Nanobody changes at an acidic and hydrophobic site on a four-helix bundle

A lone tryptophan sits in the middle of this site on a four-helix bundle protein from Mangrovibacterium. Beside it lie a methionine and several leucines, along with a run of acidic side chains.

Target sequence: MTTPDQINFRNEMKIRLRTFVLDLLKMTEQIPYSQESKTLKAQLIRSGSSVYANYRAACRARSRNEFFAKLSIVVEEADETEMWLDLLILSEISNNDQTKRLHNESLEILKIMATARKNSN

Starting nanobody sequence: QVQLVESGGGLVQAGGSLRLSCAASGSTSRIFAMGWYRQAPGKQRDFLAVITNDGIALYADSVKGRFTISRDNAKNTAYLQMNSLKVEDTAVYYCAAKLRGSGGRSYWGQGTQVTVSS

Predicted structure:
Amino acid sequence: MTTPDQINFRNEMKIRLRTFVLDLLKMTEQIPYSQESKTLKAQLIRSGSSVYANYRAACRARSRNEFFAKLSIVVEEADETEMWLDLLILSEISNNDQTKRLHNESLEILKIMATARKNSN
Amino acid sequence: QVQLVESGGGLVQAGGSLRLSCAASGSTSRIFAMGWYRQAPGKQRDFLAVITNDGIALYADSVKGRFTISRDNAKNTAYLQMNSLKVEDTAVYYCAAKLRGSGGRSYWGQGTQVTVSS
């Protein structure tokens, strides 16, 4: 059963994830082109967008088992998103304050989603 | 759960080469990236290279052109070929892996010593 507080949390989380994706797009526009940066941008945007899309799908789940399965995909995509941001910083392809903020946000998102998955099992 | 075991470290003269190996065991099908780091005494652990399971390789600027990361999927093993070694490359070298669905956990090997003498 989904409570009013759970509904409000999920709606706020959808807004947070949308903002995160838009910020990823804005941040990656600043990265100078190279073959390496092109690949990293594509992978990061794909995985980050998938976090948002699959979280929305998880919120439409009709059963606890479906919610857990969809949220497991969210955690996997959040893991990958965190990795690409970490690698942008470590490789110095993009290591400015904006990228570091988004990496920290990806860690918070990952922690939230992993906890939600654990609680739904 | 994965275990990572590094090998191939040792003593080498400056200008020489070494090849490090990192064998993974356990839940290896979940690994989506393997990488190499190093740590000299009193310093922070430094990123060197990473390779994804689909073959994307990235390097720290400090080792580009000298180090090559590769992976043998059949053996669940990552390699770091280190050429033109310098005294500054002396460190403990660590293998790391990231697994899908782990909640951000990285898995680390115990490390292997590389010592480059002049």

Every structure and binding outcome here came from computation, with nothing measured at the bench. Residues are numbered sequentially along each chain, not by an antibody scheme.

In the starting model, the binder's CDR2 residues Val50, Thr52, Ile56 and Leu58, with framework Phe47, covered the surface around target Trp84 and Leu87. Phe32 of CDR1 lay against target Asp79, Glu80 and Met83, while CDR3 met the acidic patch with two basic side chains and a stretch of backbone. Each round changed the best design so far, called the reference, and was compared with it.

Round 1 paired Val50Ile with Thr52Ser in CDR2 and was predicted to bind far worse. Val50 had rested on target Leu87 and Thr52 on target Trp84, but the variant had no reliable placement. Crowding from the added carbon or loss of the threonine methyl could have been responsible.

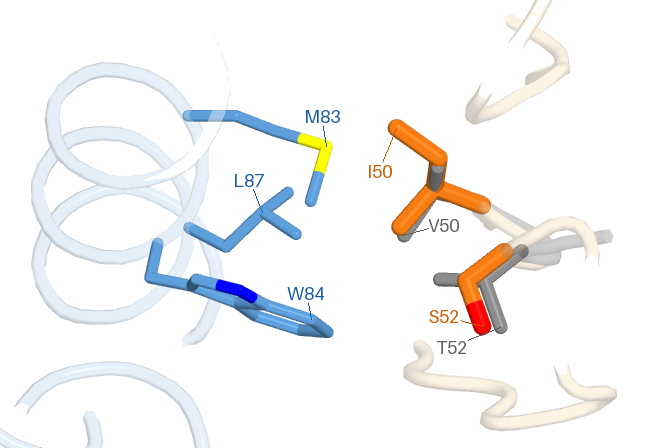
Val50Ile and Thr52Ser near target Met83, Trp84 and Leu87, with old side chains gray, new ones orange and target residues blue. Each close-up shows one of several predicted models, with close polar atoms joined by dashes; the description keeps to bonds found in a majority of the models.

Gly104Gln, in CDR3, gave worse predicted binding in round 2. The glycine backbone had hydrogen-bonded to target Asp79, whereas glutamine only grazed it, and binder Phe32 lost its contact there too. A side chain may have disturbed the loop shape that presented the backbone to this acid.

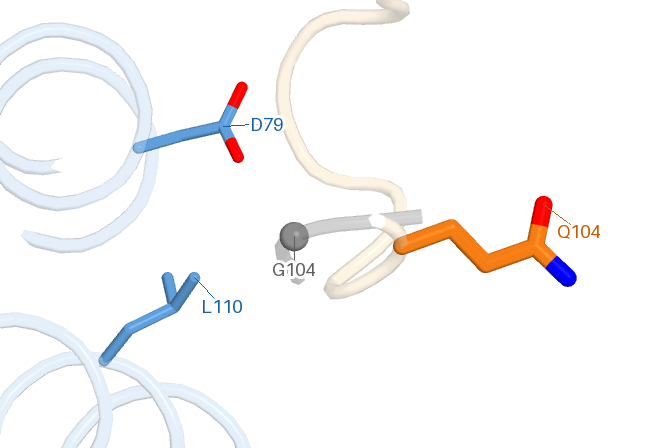
Gly104Gln with target Asp79 and Leu110.

Round 3 combined Ile56Gln in CDR2 with Gly103Ser in CDR3, and predicted binding was much worse. Ile56 had touched target Thr39 and Gln43, and the Gly103 backbone had bonded to target Asp79. No trustworthy complex emerged to show which change mattered.

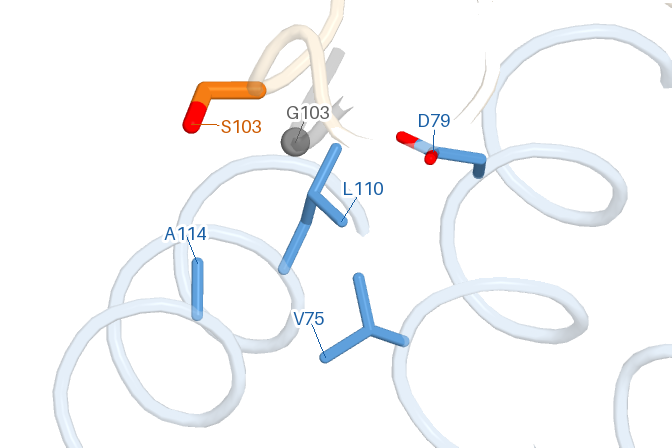
Gly103Ser among target Val75, Asp79, Leu110 and Ala114.

In round 4, Thr52Asp alone was predicted to bind far worse. Threonine had packed against target Trp84, and the aspartate variant could not be placed with confidence. A carboxylate was probably costly to bury beside an aromatic ring on an already acidic surface.

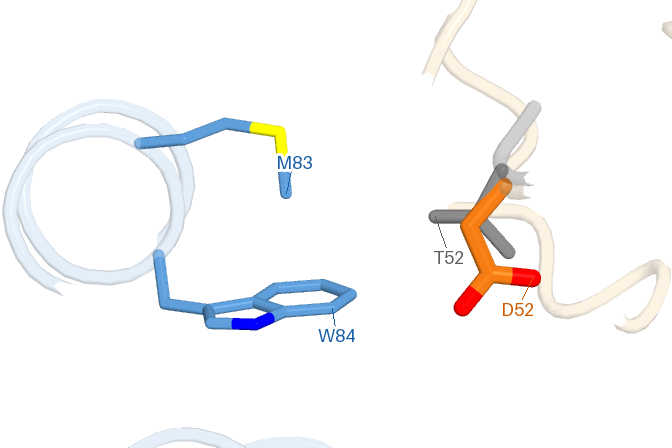
Thr52Asp beside target Met83 and Trp84.

Lys98Ala in CDR3 made predicted binding far worse in round 5. Lysine had formed a salt bridge with target Glu82 and lain against target Met83. Alanine has neither the charge nor the reach, which likely explains why no dependable pose remained.

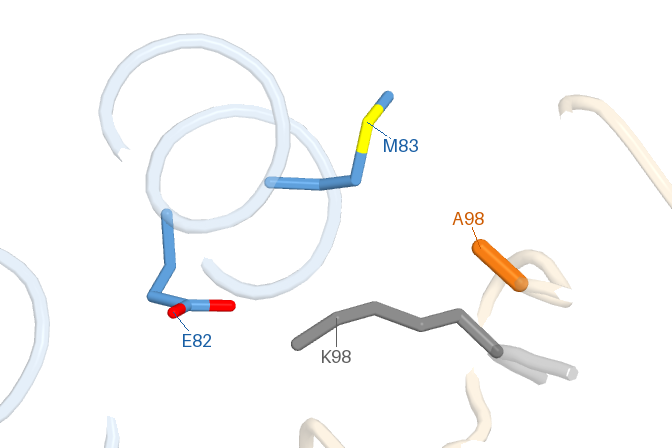
Lys98Ala with target Glu82 and Met83.

Round 6 introduced Gly101Asn and Gly104Leu into CDR3, with much worse binding predicted. Both glycines had made backbone hydrogen bonds to target Asp79, and Gly101 another to target Arg117. The new arrangement was uncertain, though the result agreed with a preference for glycine at 104.

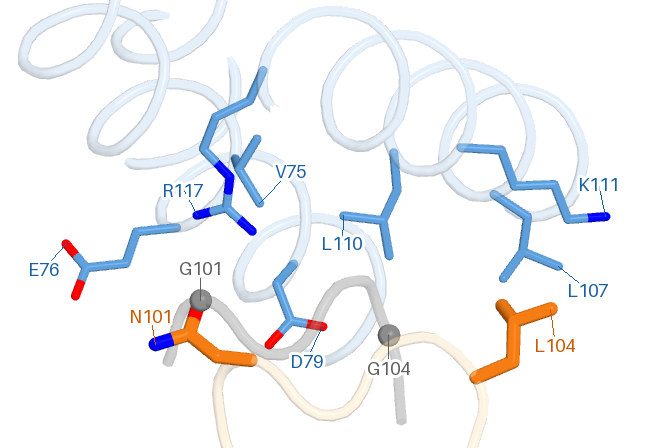
Gly101Asn and Gly104Leu with target residues including Asp79, Leu110 and Arg117.

Thr52Ser and Gly104Asn together, in round 7, were predicted to bind far worse. They altered the residues meeting target Trp84 and Asp79, and no convincing complex formed. Both positions had figured in earlier losses, so neither change could be singled out.

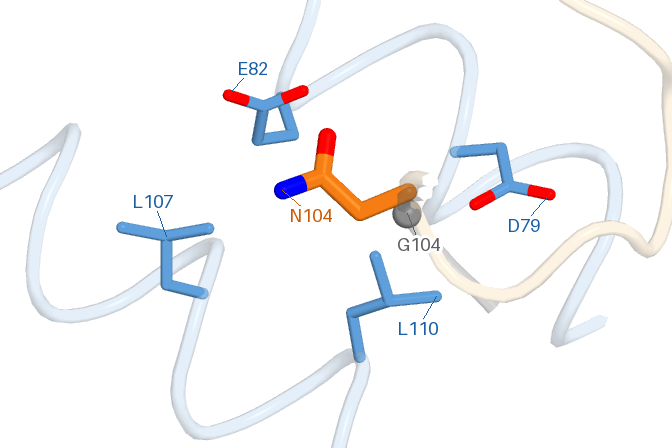
Gly104Asn near target Asp79, Glu82, Leu107 and Leu110.

Round 8 brought Leu58Asn in CDR2 and Arg100Asn in CDR3, and predicted binding worsened sharply. Leu58 had nestled against target Glu36, Leu40 and Leu87, while Arg100 had touched target Glu76 and paired with Glu80. The variant's pose was unreliable, but giving up both hydrophobic packing and a salt bridge was a plausible cause.

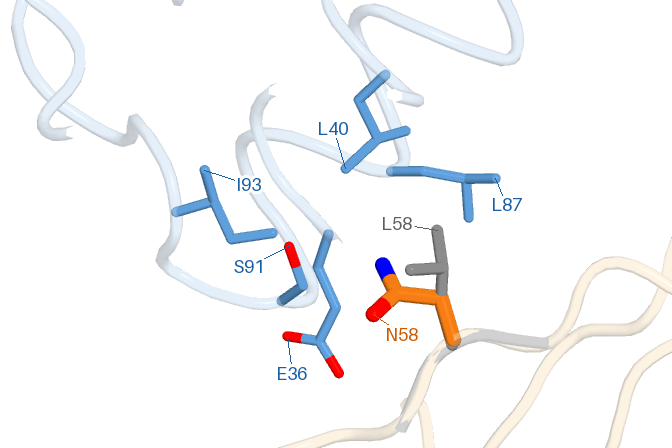
Leu58Asn, with the variant laid onto the earlier design's pose, near target Glu36, Leu40 and Leu87.

With Arg30Gly in CDR1 and Lys98Arg in CDR3, round 9 was predicted to bind better. Arg98 kept the contacts with target Glu82 and Met83 and added a salt bridge to Asp86, presumably because its broad guanidinium group could span acids one helical turn apart. Position 30 had no persistent contact before or after, though a contribution could not be excluded. Both changes entered the reference.

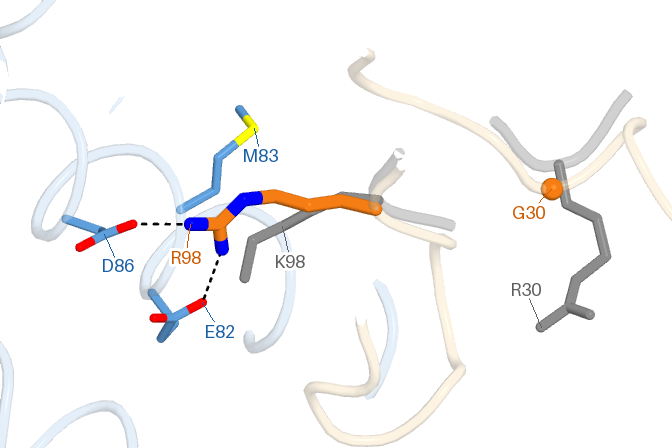
Lys98Arg and Arg30Gly, with target Glu82, Met83 and Asp86.

Round 10 made Gly55Asp in CDR2 and Leu99Val in CDR3, and better binding was predicted. Position 55 had no stable contact in either form, and valine, like leucine, only brushed target Asp79. The contacts did not explain the gain. Both changes were carried forward.

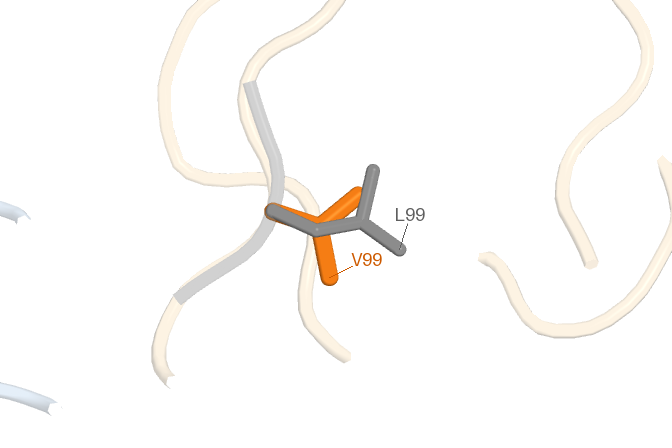
Leu99Val, with no target residue close enough to be drawn.

The CDR2 pair Thr52Val and Ile56Leu was predicted to bind far worse in round 11. Val52 kept target Trp84 and added Met83, while Leu56 retained target Thr39 and Trp84 but lost Gln43. Elsewhere, binder Leu58 picked up target Glu36 and binder Phe32 left target Asp79. The threonine hydroxyl or the isoleucine's branching may have mattered more than added hydrophobic contact.

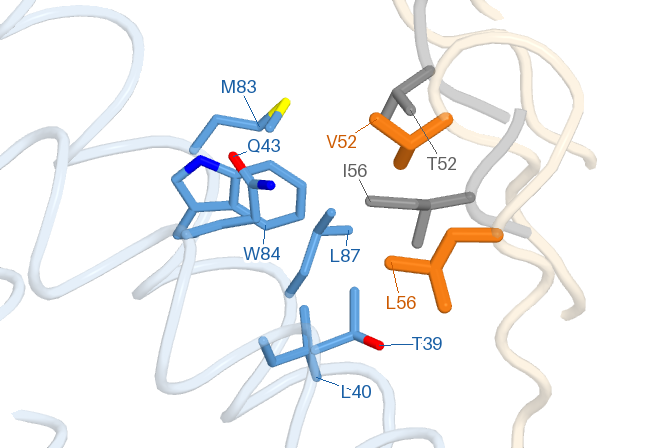
Ile56Leu and Thr52Val with target residues including Thr39, Gln43, Met83 and Trp84.

In round 12, Phe32Trp in CDR1 with Ile56Leu gave much worse predicted binding. Tryptophan held only target Met83, losing Asp79 and Glu80, and Leu56 again missed target Gln43. The binder also lost the salt bridges from Lys64 to target Glu36 and from Arg100 to target Glu80, plus Gly101's bond to target Asp79. The larger ring may have shifted the interface, but Ile56Leu was never tested alone.

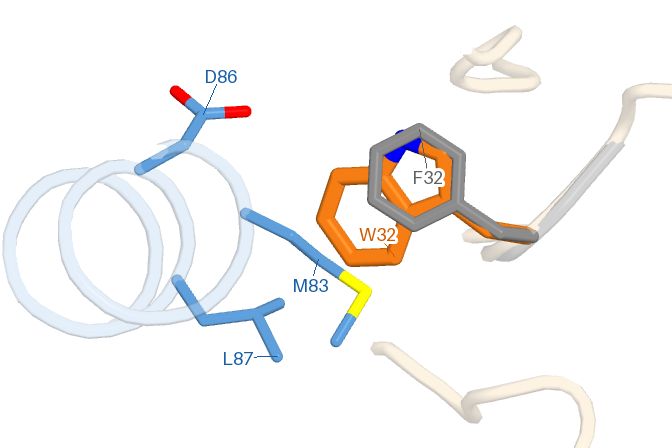
Phe32Trp, with the old binder laid onto the new pose, near target Met83, Asp86 and Leu87.

Round 13 made the single CDR3 change Arg100Tyr, which was predicted to bind better. Arginine had touched target Glu76 and formed a salt bridge with Glu80; tyrosine lay across Glu76, Asp79 and Glu80 and hydrogen-bonded to Glu80. Broad ring packing with a polar bond apparently outweighed the lost charge. Among other shifts, binder Ala33 reached target Met83, while Ile56 left target Thr39 and Trp84, and Gly101 lost its bond to target Arg117. Tyr100 joined the reference.

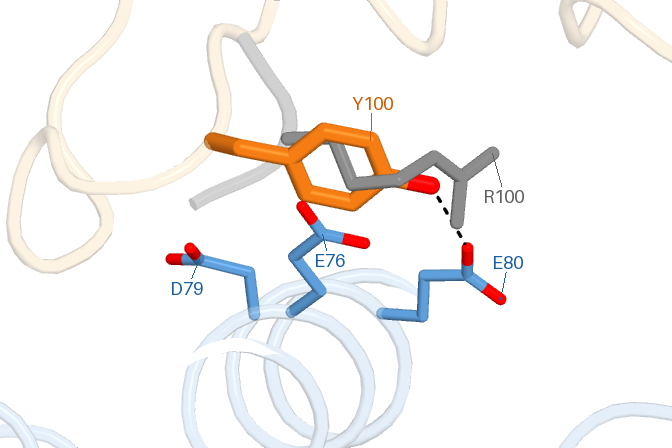
Arg100Tyr with target Glu76, Asp79 and Glu80.

Arg98Lys and Tyr100Arg restored two starting residues in round 14, and predicted binding became far worse. Lys98 paired with target Glu82 but missed Asp86 and Met83, and Arg100 recovered its salt bridge to target Glu80 at the expense of the ring's wider packing. Extra positive charge was evidently not enough, even against these acids.

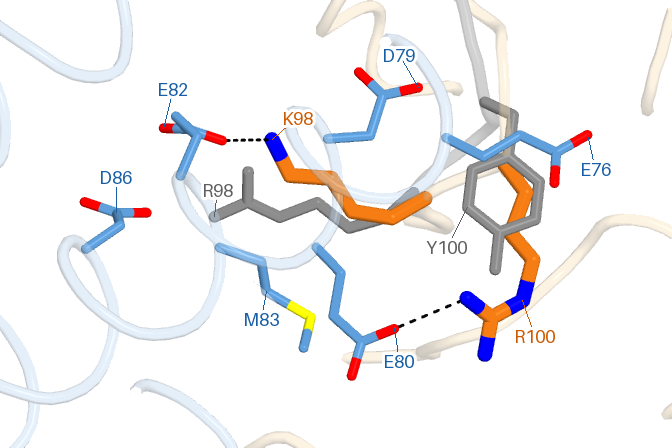
Tyr100Arg and Arg98Lys with target Glu76, Asp79, Glu80, Glu82, Met83 and Asp86.

Round 15 coupled Tyr100Arg with Gly101Leu and was predicted to bind far worse. In place of tyrosine's contacts, arginine made only a hydrogen bond to the backbone of target Glu76. Leu101 kept the backbone bond to target Asp79 and added packing on Val75, making the missing tyrosine the likelier cause.

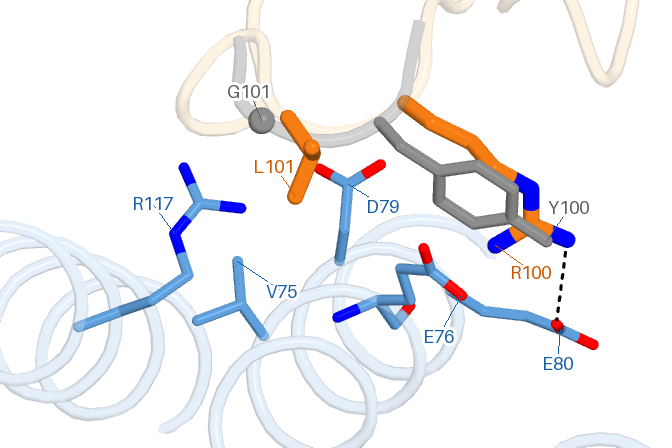
Tyr100Arg and Gly101Leu near target Val75, Glu76, Asp79, Glu80 and Arg117.

For Thr52Met, in round 16, the prediction was worse binding. Methionine extended beyond target Trp84 to Glu80 and Met83, but binder Phe47 came away from target Leu90. The longer side chain may have nudged the framework off its seat.

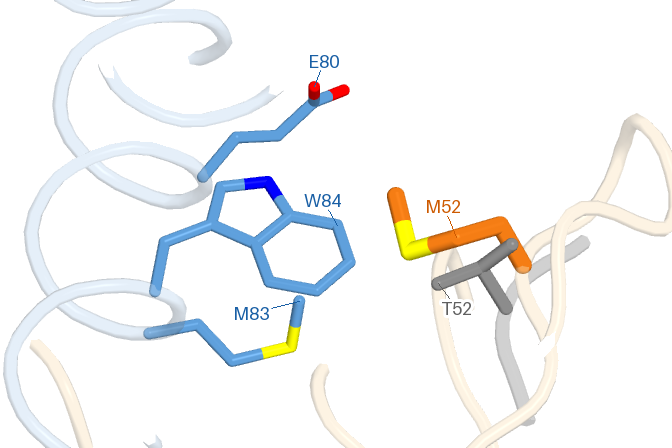
Thr52Met with target Glu80, Met83 and Trp84.

Gly101Leu by itself left predicted binding about the same in round 17 and was not adopted. The backbone bond to target Asp79 survived, and new packing against target Val75 and Arg117 brought no clear benefit. This pointed to Tyr100Arg as the source of the loss in round 15.

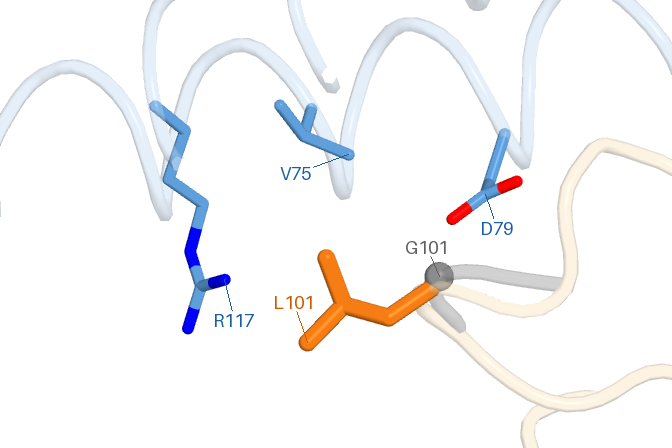
Gly101Leu with target Val75, Asp79 and Arg117.

Round 18 tried Ser102Arg in CDR3, with predicted binding essentially unchanged. Both residues merely skimmed target Asp79, so the new charge found no salt bridge. Binder Ala33 and Lys64 lost their packing on target Met83 and Glu36, respectively, at no evident cost. The reference kept serine.

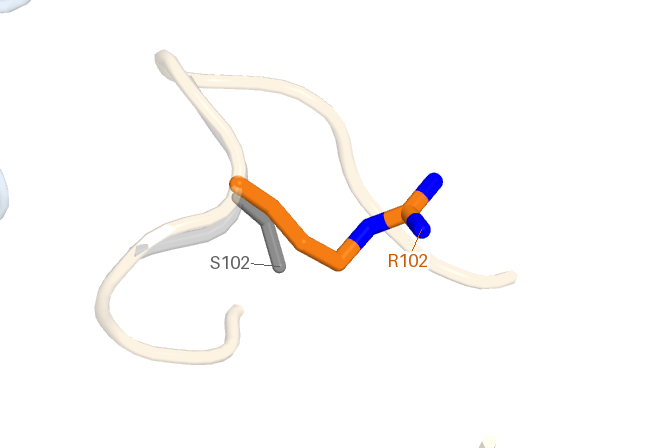
Ser102Arg, with no target residue near enough to be drawn.

Tyr59Phe in CDR2 was predicted to bind about as well as the reference in round 19. Neither ring made lasting contact with the target, consistent with a dispensable hydroxyl. The change was not kept.

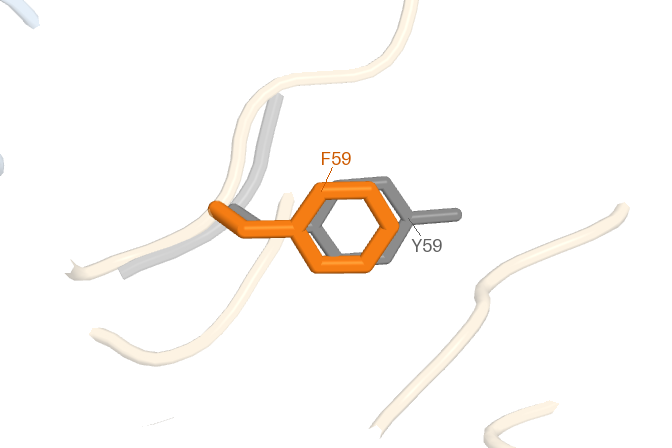
Tyr59Phe, with no target residue within drawing range.

The best design was that of round 13, carrying Arg30Gly, Gly55Asp, Lys98Arg, Leu99Val and Arg100Tyr. It was predicted to bind far better than the start, and its interface was modelled with confidence.

Final sequence: QVQLVESGGGLVQAGGSLRLSCAASGSTSGIFAMGWYRQAPGKQRDFLAVITNDDIALYADSVKGRFTISRDNAKNTAYLQMNSLKVEDTAVYYCAARVYGSGGRSYWGQGTQVTVSS

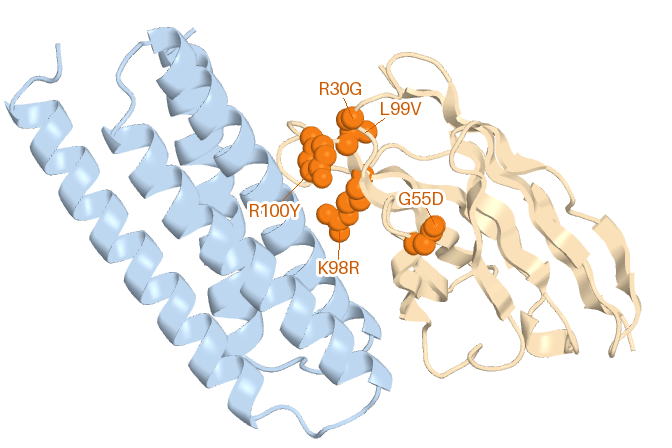
The whole final complex, with the target pale blue, the binder pale orange and side chains that differ from the start as orange spheres.

Against the target's acidic patch, the predictions favored arginine at binder position 98, spanning target Glu82 and Asp86, and tyrosine at 100, lying across target Glu76, Asp79 and Glu80. They favored a CDR3 that offered its backbone to target Asp79, with glycine retained at 104 and, less certainly, at 103. Positions 59, 101 and 102 each tolerated a substitution without gain.

Around target Met83, Trp84 and Leu87, they favored keeping the binder's Phe32, Phe47, Val50, Thr52, Ile56 and Leu58, although only Thr52 was probed alone and Phe47 was never changed. The choices to avoid were an acid or a long side chain at 52, alanine at 98, and trading the ring at 100 for positive charge merely because the target is acidic.